# Minibinder variants against a thioesterase domain-containing protein

The target is a thioesterase domain-containing protein from Actinomycetota.

Target sequence: MENGVDDPDYGEFPLKAFLGLEIEDGDPGQAEAWLDVGVDHLNPNDVVHGGVVFTLADTAMGRATMSVLEEGLFCASIEVSVRFLRAVPAGRLRARVQVLHAGRRIVHLEGRVFIDSEEKPVAAVSGSFAVLGG

Starting minibinder: GPGGYSPEEYRRRRAEANELLAELRAEAKAALKAAGFDEDEQREIIELLMKPAARTMFRDLSAGIPQSDDPVIRFRARLKERIEER

Co-folded model of the target and the binder:
């Protein structure tokens, strides 16, 4: 270990590493998170567990929220809602989210979750995040 | 990590497995469309075929078992059967 944080001490968290999540920043107020489906993501019916979809969306929304906050501020989720539209047996799963409105104390977001290369979403998501540290 | 792989190698192999599965999905979609199945039928059949193939490949990867051609062969055979049943 040198040059940075390769383990879950800063900028990483164990659940992100366990699930194999990756985060991609977009323009301010936009973010994506993705993972490649594997055995640890599946429910008993061999499709991606709803909790995995939730975590992917929550992580992307948190990153998008952080991208519109002033330095020194942070956020915490208030509510994240997931409407599951299609089962996911495999693939690269990607949440694409954007800020709808950034208030002084609350940021509102929406997004969708896709399997890469497919047009129709597998989930629709929304959320609100509290602005903290101010 | 799983299968004795480093975390990085496991993620790389998992990505490769999902790339292959995406190729099989595209192949199935094209074949079903050409055979006259509508979008809803295509989606339902593909999901049915993908689950066992994906499960086998992911289980083998997690257990450190080399990826064989068996899931691909079975996927294609079952796809052919569904088209012939039409």
């Amino acid at each position: 270990m040198e040059n940075g944080v390769d383990d879950p001490d800063y900028g990483e968290f164990p659940l992100k590493a366990f699930l194999g999540l990756e985060i991609e920043d977009g323009d301010p107020g936009q973010a994506e998170a993705w993972l490649d489906v594997g055995v640890d993501h599946l429910n008993p019916n061999d499709v991606v567990h709803g909790g995995v979809v939730f975590t992917l969306a929550d992580t992307a929304m948190g990153r998008a929220t952080m991208s519109v906050l002033e330095e020194g501020l942070f956020c915490a989720s208030i509510e994240v809602s997931v409407r599951f539209l299609r089962a996911v047996p495999a693939g690269r799963l990607r949440a694409r989210v954007q800020v709808l409105h950034a208030g002084r104390r609350i940021v509102h977001l929406e997004g969708r979750v896709f399997i890469d290369s497919e047009e129709k979403p597998v989930a629709a998501v929304s959320g609100s995040f509290a602005v903290l540290g101010g | 990590g799983p299968g004795g792989y480093s975390p990085e190698e496991y993620r790389r192999r998992r990505a490769e497995a999902n790339e292959l599965l995406a190729e099989l999905r595209a192949e199935a979609k094209a074949a079903l469309k050409a055979a006259g199945f509508d979008e809803d039928e295509q989606r339902e059949i593909i999901e049915l075929l993908m689950k066992p193939a994906a499960r086998t490949m992911f289980r083998d990867l997690s257990a450190g078992i080399p990826q064989s051609d068996d899931p691909v062969i079975r996927f294609r055979a079952r796809l052919k059967e569904r088209i012939e049943e039409r």

All structures and changes in binding described here are computed predictions, not measurements.

## Target residues Glu22, Asp36 to Val39 and Asp46

The first variant mutates binder arginine 14 to valine and serine 62 to glutamate, and is a far poorer predicted binder than the start. Originally, Arg14 on helix 1 lies against target Asp36, Val37 and Gly38 and hydrogen-bonds to the Asp36 backbone, while Ser62 on helix 2 rests on target Val39. The variant cannot be placed reliably on the target, and neither mutation can be blamed alone.

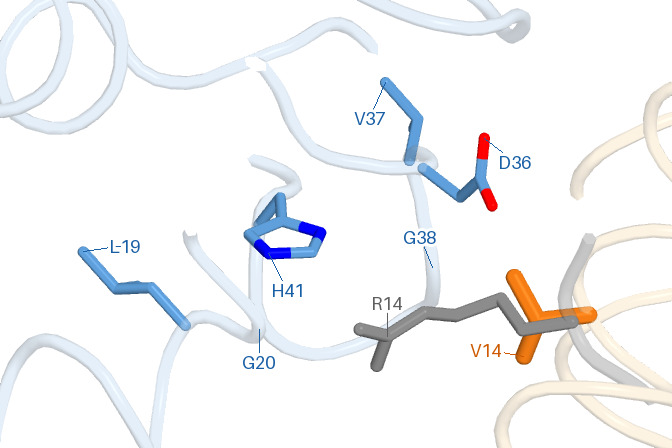
Arginine 14 to valine near target Asp36, Val37 and Gly38, with the old side chain gray, the new one orange and target residues blue. Dashes in these pictures mark polar contacts in a single prediction; the text goes by what most predictions agree on, which may be fewer bonds.

Changing phenylalanine 58 to leucine also gives a far poorer predicted binder. From helix 2, the ring covers target Val37, Gly38, Val39 and Ala90. No dependable complex emerges with leucine, which is probably too small to span this nonpolar patch.

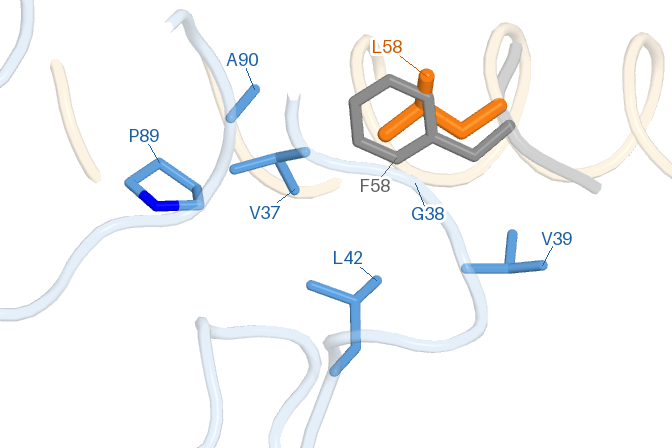
Phenylalanine 58 to leucine, with target Val37, Gly38, Val39 and Ala90.

With arginine 11 to tyrosine and arginine 55 to histidine together, the design is a much poorer predicted binder. Both arginines form salt bridges, Arg11 from helix 1 to target Glu22 and Arg55 from helix 2 to target Asp46. The largely neutral replacements would give up those pairings, but the variant's position is uncertain and the two effects cannot be separated.

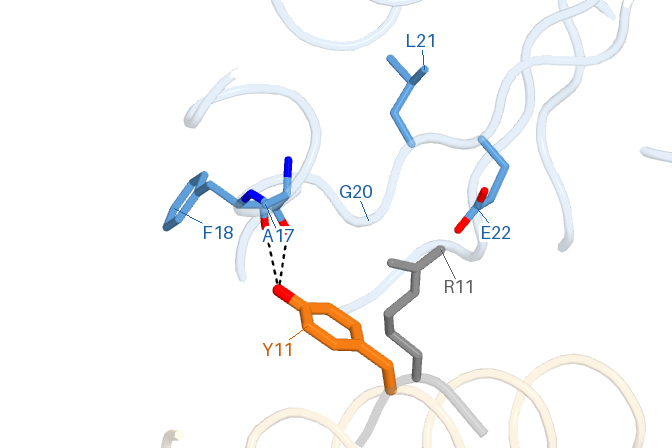
Arginine 11 to tyrosine, beside target Phe18, Leu21 and Glu22.

On its own, arginine 14 to serine makes a far poorer predicted binder. There is no trustworthy bound structure to inspect, but serine is plausibly too short to cover target Asp36 through Gly38 as arginine does.

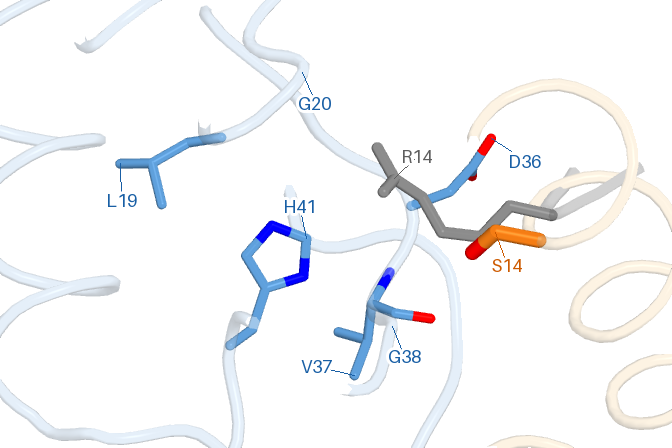
Arginine 14 to serine, near target Asp36, Val37 and Gly38.

A variant pairing arginine 14 to phenylalanine with arginine 55 to lysine is likewise a much poorer predicted binder. It alters the side chains facing target Asp36 to Gly38 and Asp46 at once. Lysine keeps the charge, but without a well-defined complex the cause stays unresolved. The starting design remains the current lead.

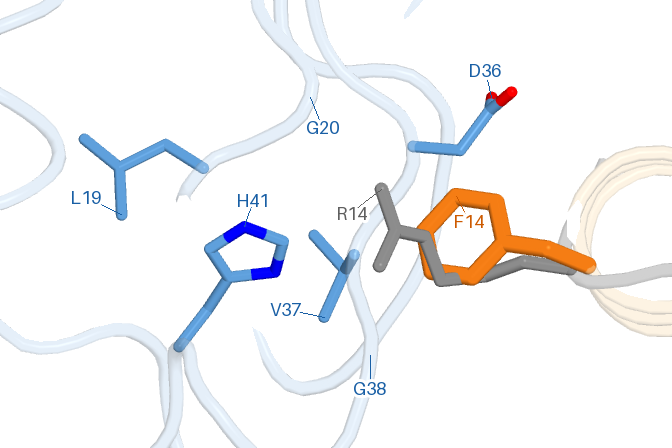
Arginine 14 to phenylalanine near target Asp36 to Gly38, with the variant overlaid on the earlier design's pose.

## Helix 2 at target Val47 and Pro89

Mutating lysine 51 to isoleucine yields a far better predicted binder, which becomes the current lead. The lysine, on helix 2, touches target Val47 and hydrogen-bonds to the backbone of target Asn45. Isoleucine keeps only the Val47 contact, suggesting that a compact hydrophobic partner for this valine is worth more than the hydrogen bond.

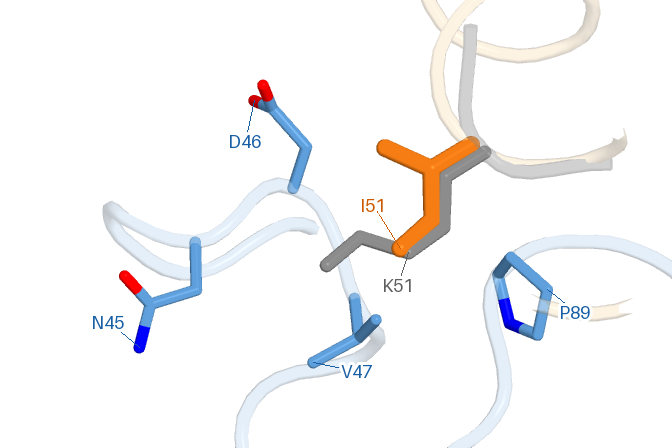
Lysine 51 to isoleucine, with target Asn45, Asp46, Val47 and Pro89.

Alanine 54 to tyrosine turns that lead into a far poorer predicted binder. The helix 2 alanine only grazes target Pro89 and Ala90, and the tyrosine variant finds no convincing fit. There may be too little room here for a ring.

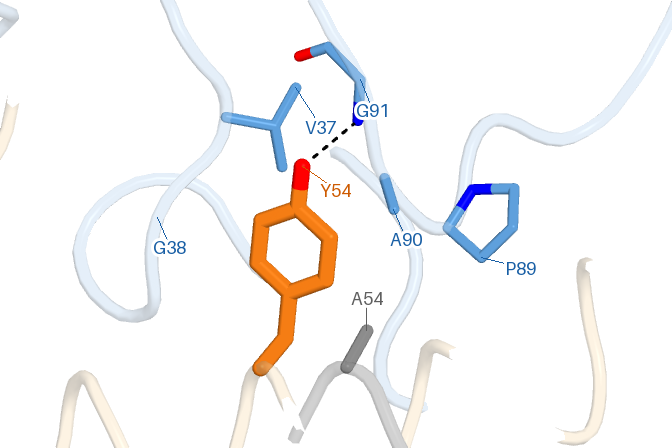
Alanine 54 to tyrosine, near target Pro89, Ala90 and Gly91.

The variant carrying glutamate 47 to leucine is a better predicted binder and takes over as the current lead. Where the binder's glutamate hardly reaches target Ala87, leucine sits against both Ala87 and Pro89. It likely extends the hydrophobic face of helix 2, one turn from Ile51.

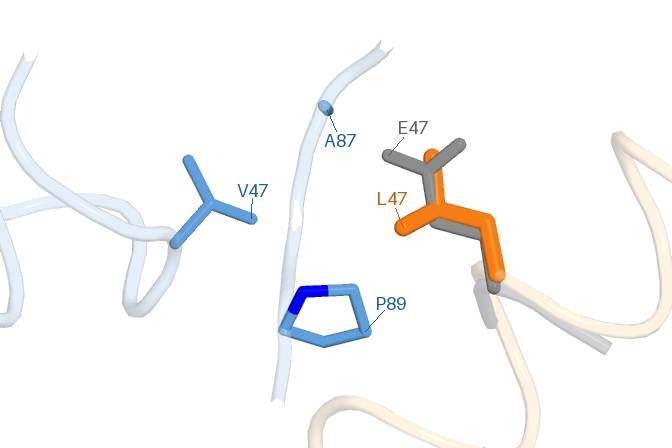
Glutamate 47 to leucine, with target Val47, Ala87 and Pro89.

## Binder positions 14 and 51

Arginine 14 to leucine produces a better predicted binder, and Leu14 joins Leu47 and Ile51 in the current lead. The backbone hydrogen bond goes, but contact with target Asp36, Val37 and Gly38 stays. Further along helix 1, Arg25 loses a salt bridge to target Asp116 and gains contact with target Glu118. Set beside the serine result, this implies that covering the surface matters more at position 14 than hydrogen bonding.

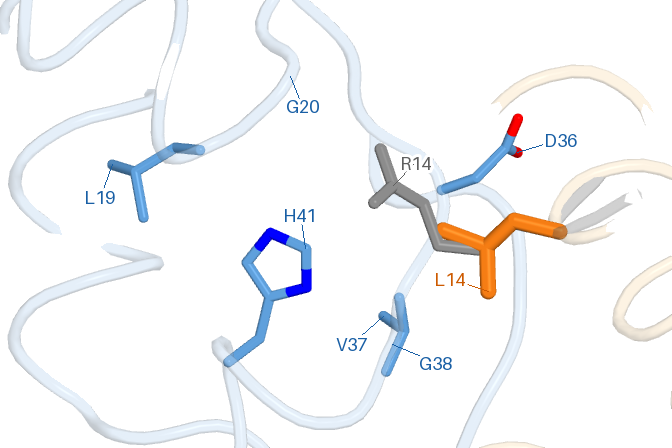
Arginine 14 to leucine, beside target Asp36, Val37 and Gly38.

A far poorer predicted binder results from isoleucine 51 to tyrosine. The ring still meets target Val47 and also reaches Pro89, but binder Leu47, Met50 and Phe58 lose touch with target Ala87, Pro89 and Val39, respectively. The extra bulk appears to push neighbouring parts of helix 2 off their partners.

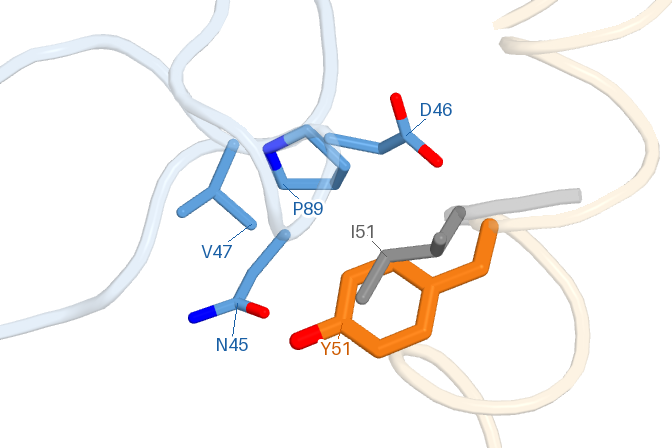
Isoleucine 51 to tyrosine, with target Val47 and Pro89.

## Toward the ends of helix 2

With arginine 59 mutated to glutamate, the design is a much poorer predicted binder. Arg59 has no consistent target contact, whereas Glu59 brushes target Ser77 in a different binding arrangement. The charge reversal may disfavor the earlier arrangement, but direct contacts do not explain the loss.

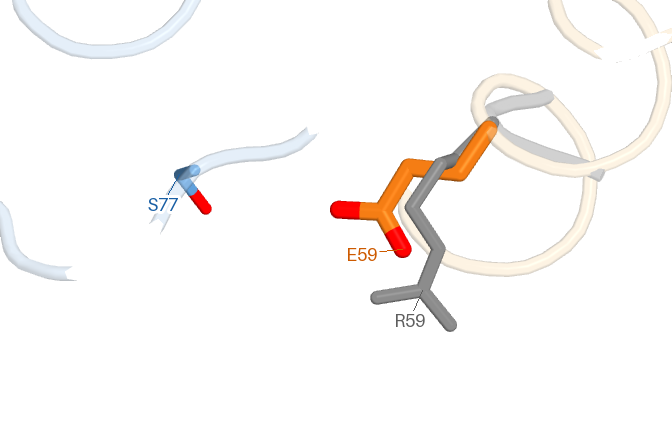
Arginine 59 to glutamate near target Ser77, with the old binder overlaid on the new pose.

Combining arginine 43 to aspartate with arginine 59 to valine gives a better predicted binder, and both mutations enter the current lead. Binder Arg43 sits close to the like charges of target Arg86 and Lys120, while Asp43 forms a salt bridge with Lys120. Val59 makes only glancing contact with target Val39. Replacing repulsion with attraction is a plausible explanation, although neither mutation is tested alone.

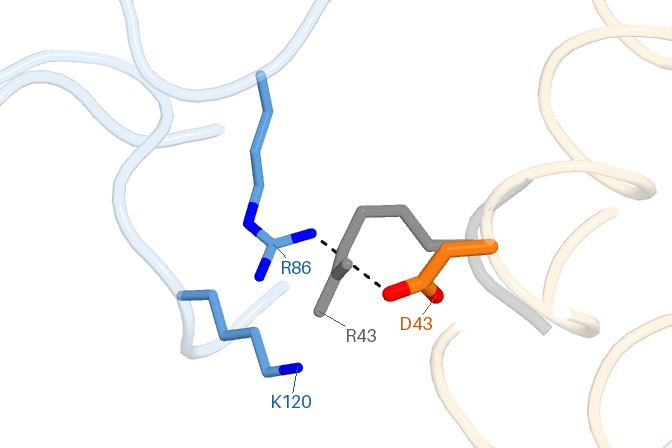
Arginine 43 to aspartate, with target Arg86 and Lys120.

## The target loops around Val47 and Val37

Isoleucine 51 to glutamate leaves the design a far poorer predicted binder than the current lead. Isoleucine lies against target Val47, while the glutamate variant has no reliable bound position. A carboxylate would probably be costly to bury there, particularly near target Asp46.

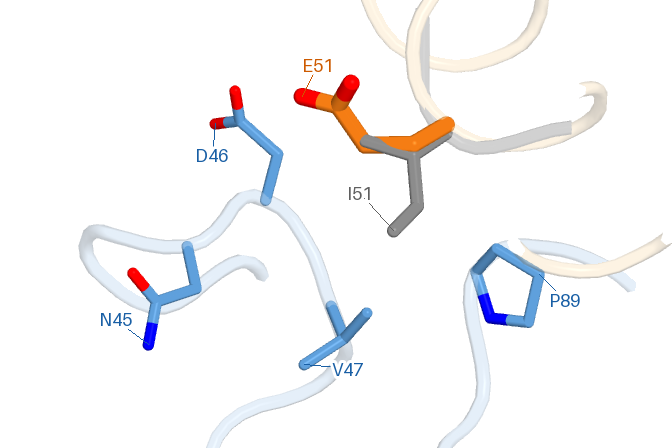
Isoleucine 51 to glutamate near target Asp46 and Val47, with the variant overlaid on the earlier design's pose.

The asparagine 18 to serine variant is a much poorer predicted binder. From helix 1, Asn18 hydrogen-bonds to the backbones of target Val37 and Gly91, linking two loops. Serine still touches Gly91 but bonds to target Asp36 instead. Binder Glu39 gains a salt bridge to target Lys120 and Phe58 gains contact with target Leu42, yet these apparently cannot make up for the lost link.

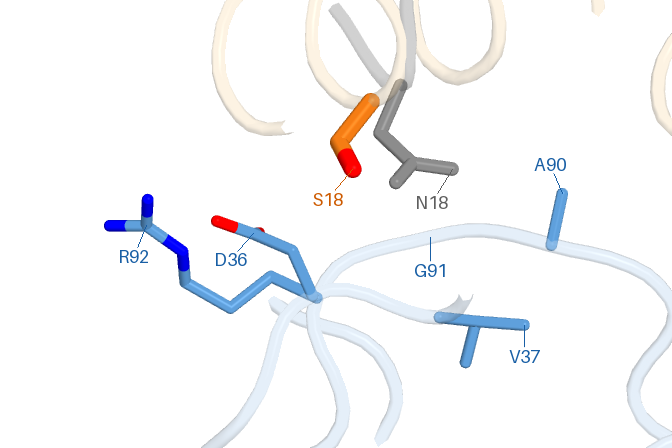
Asparagine 18 to serine, among target Asp36, Val37 and Gly91.

Mutating leucine 14 to phenylalanine makes a far poorer predicted binder. Of leucine's contacts with target Asp36, Val37 and Gly38, the ring retains only Gly38, although binder Glu39 again pairs with target Lys120. A rigid ring seems less able to follow this surface than leucine or arginine.

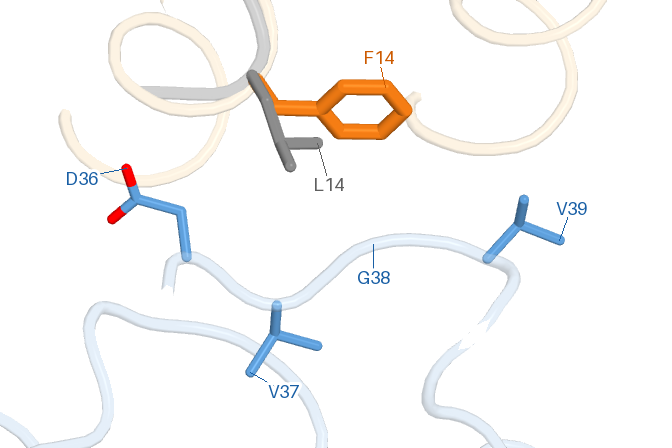
Leucine 14 to phenylalanine, beside target Asp36 to Val39.

Changing arginine 55 to asparagine gives a far poorer predicted binder as well. Arg55 both rests against target Asp46 and forms a salt bridge with it. The variant yields no credible complex, perhaps because asparagine has neither the reach nor the charge.

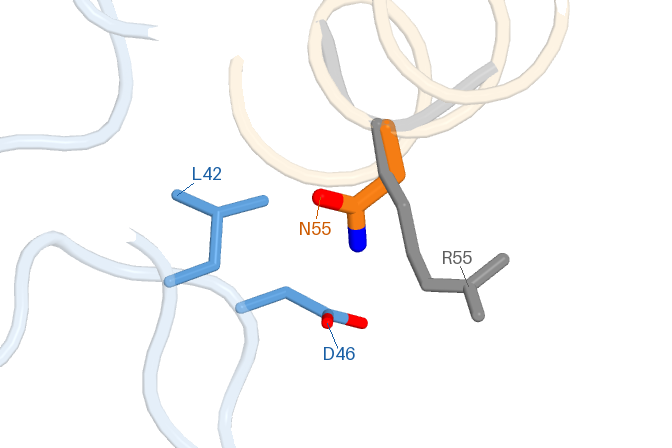
Arginine 55 to asparagine near target Leu42 and Asp46, with the variant overlaid on the earlier design's pose.

## The whole interface

The best design in the series carries Leu14, Asp43, Leu47, Ile51 and Val59. It is a far better predicted binder than the start, and its interface is modelled with confidence.

Final minibinder: GPGGYSPEEYRRRLAEANELLAELRAEAKAALKAAGFDEDEQDEIILLLMIPAARTMFVDLSAGIPQSDDPVIRFRARLKERIEER

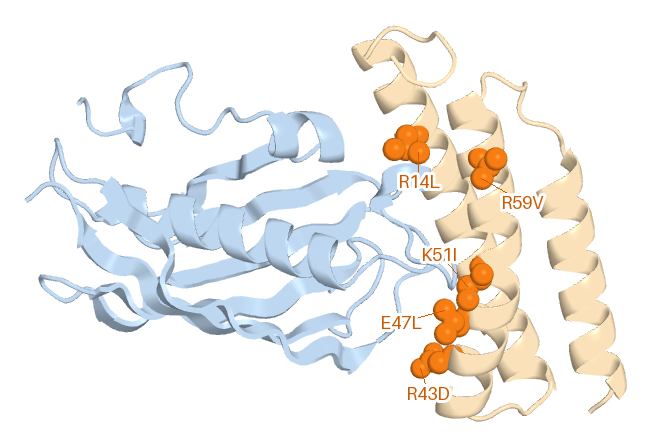
The final complex, with the target pale blue, the binder pale orange and side chains that differ from the start as orange spheres.

The predictions favor a closely fitted hydrophobic face on helix 2: Leu47 and Met50 at target Pro89, a compact Ile51 at target Val47, a small residue at position 54, and the Phe58 ring across target Val37 to Val39 and Ala90. On helix 1, they favor leucine at position 14 along target Asp36 to Gly38, and asparagine at position 18 to bridge two loop backbones. Binder Leu21 and Arg25 also meet the target, at Ala90 and Glu118, but are never varied.

Around this core, the preferred charges complement the target's: binder Arg11 for Glu22, Arg55 for Asp46 and Asp43 for Lys120, though only Arg55 is tested by a single mutation. The predictions argue against serine at binder position 14 or 18, phenylalanine at 14, tyrosine at 51 or 54, a charge at 51, asparagine at 55, leucine at 58 and glutamate at 59.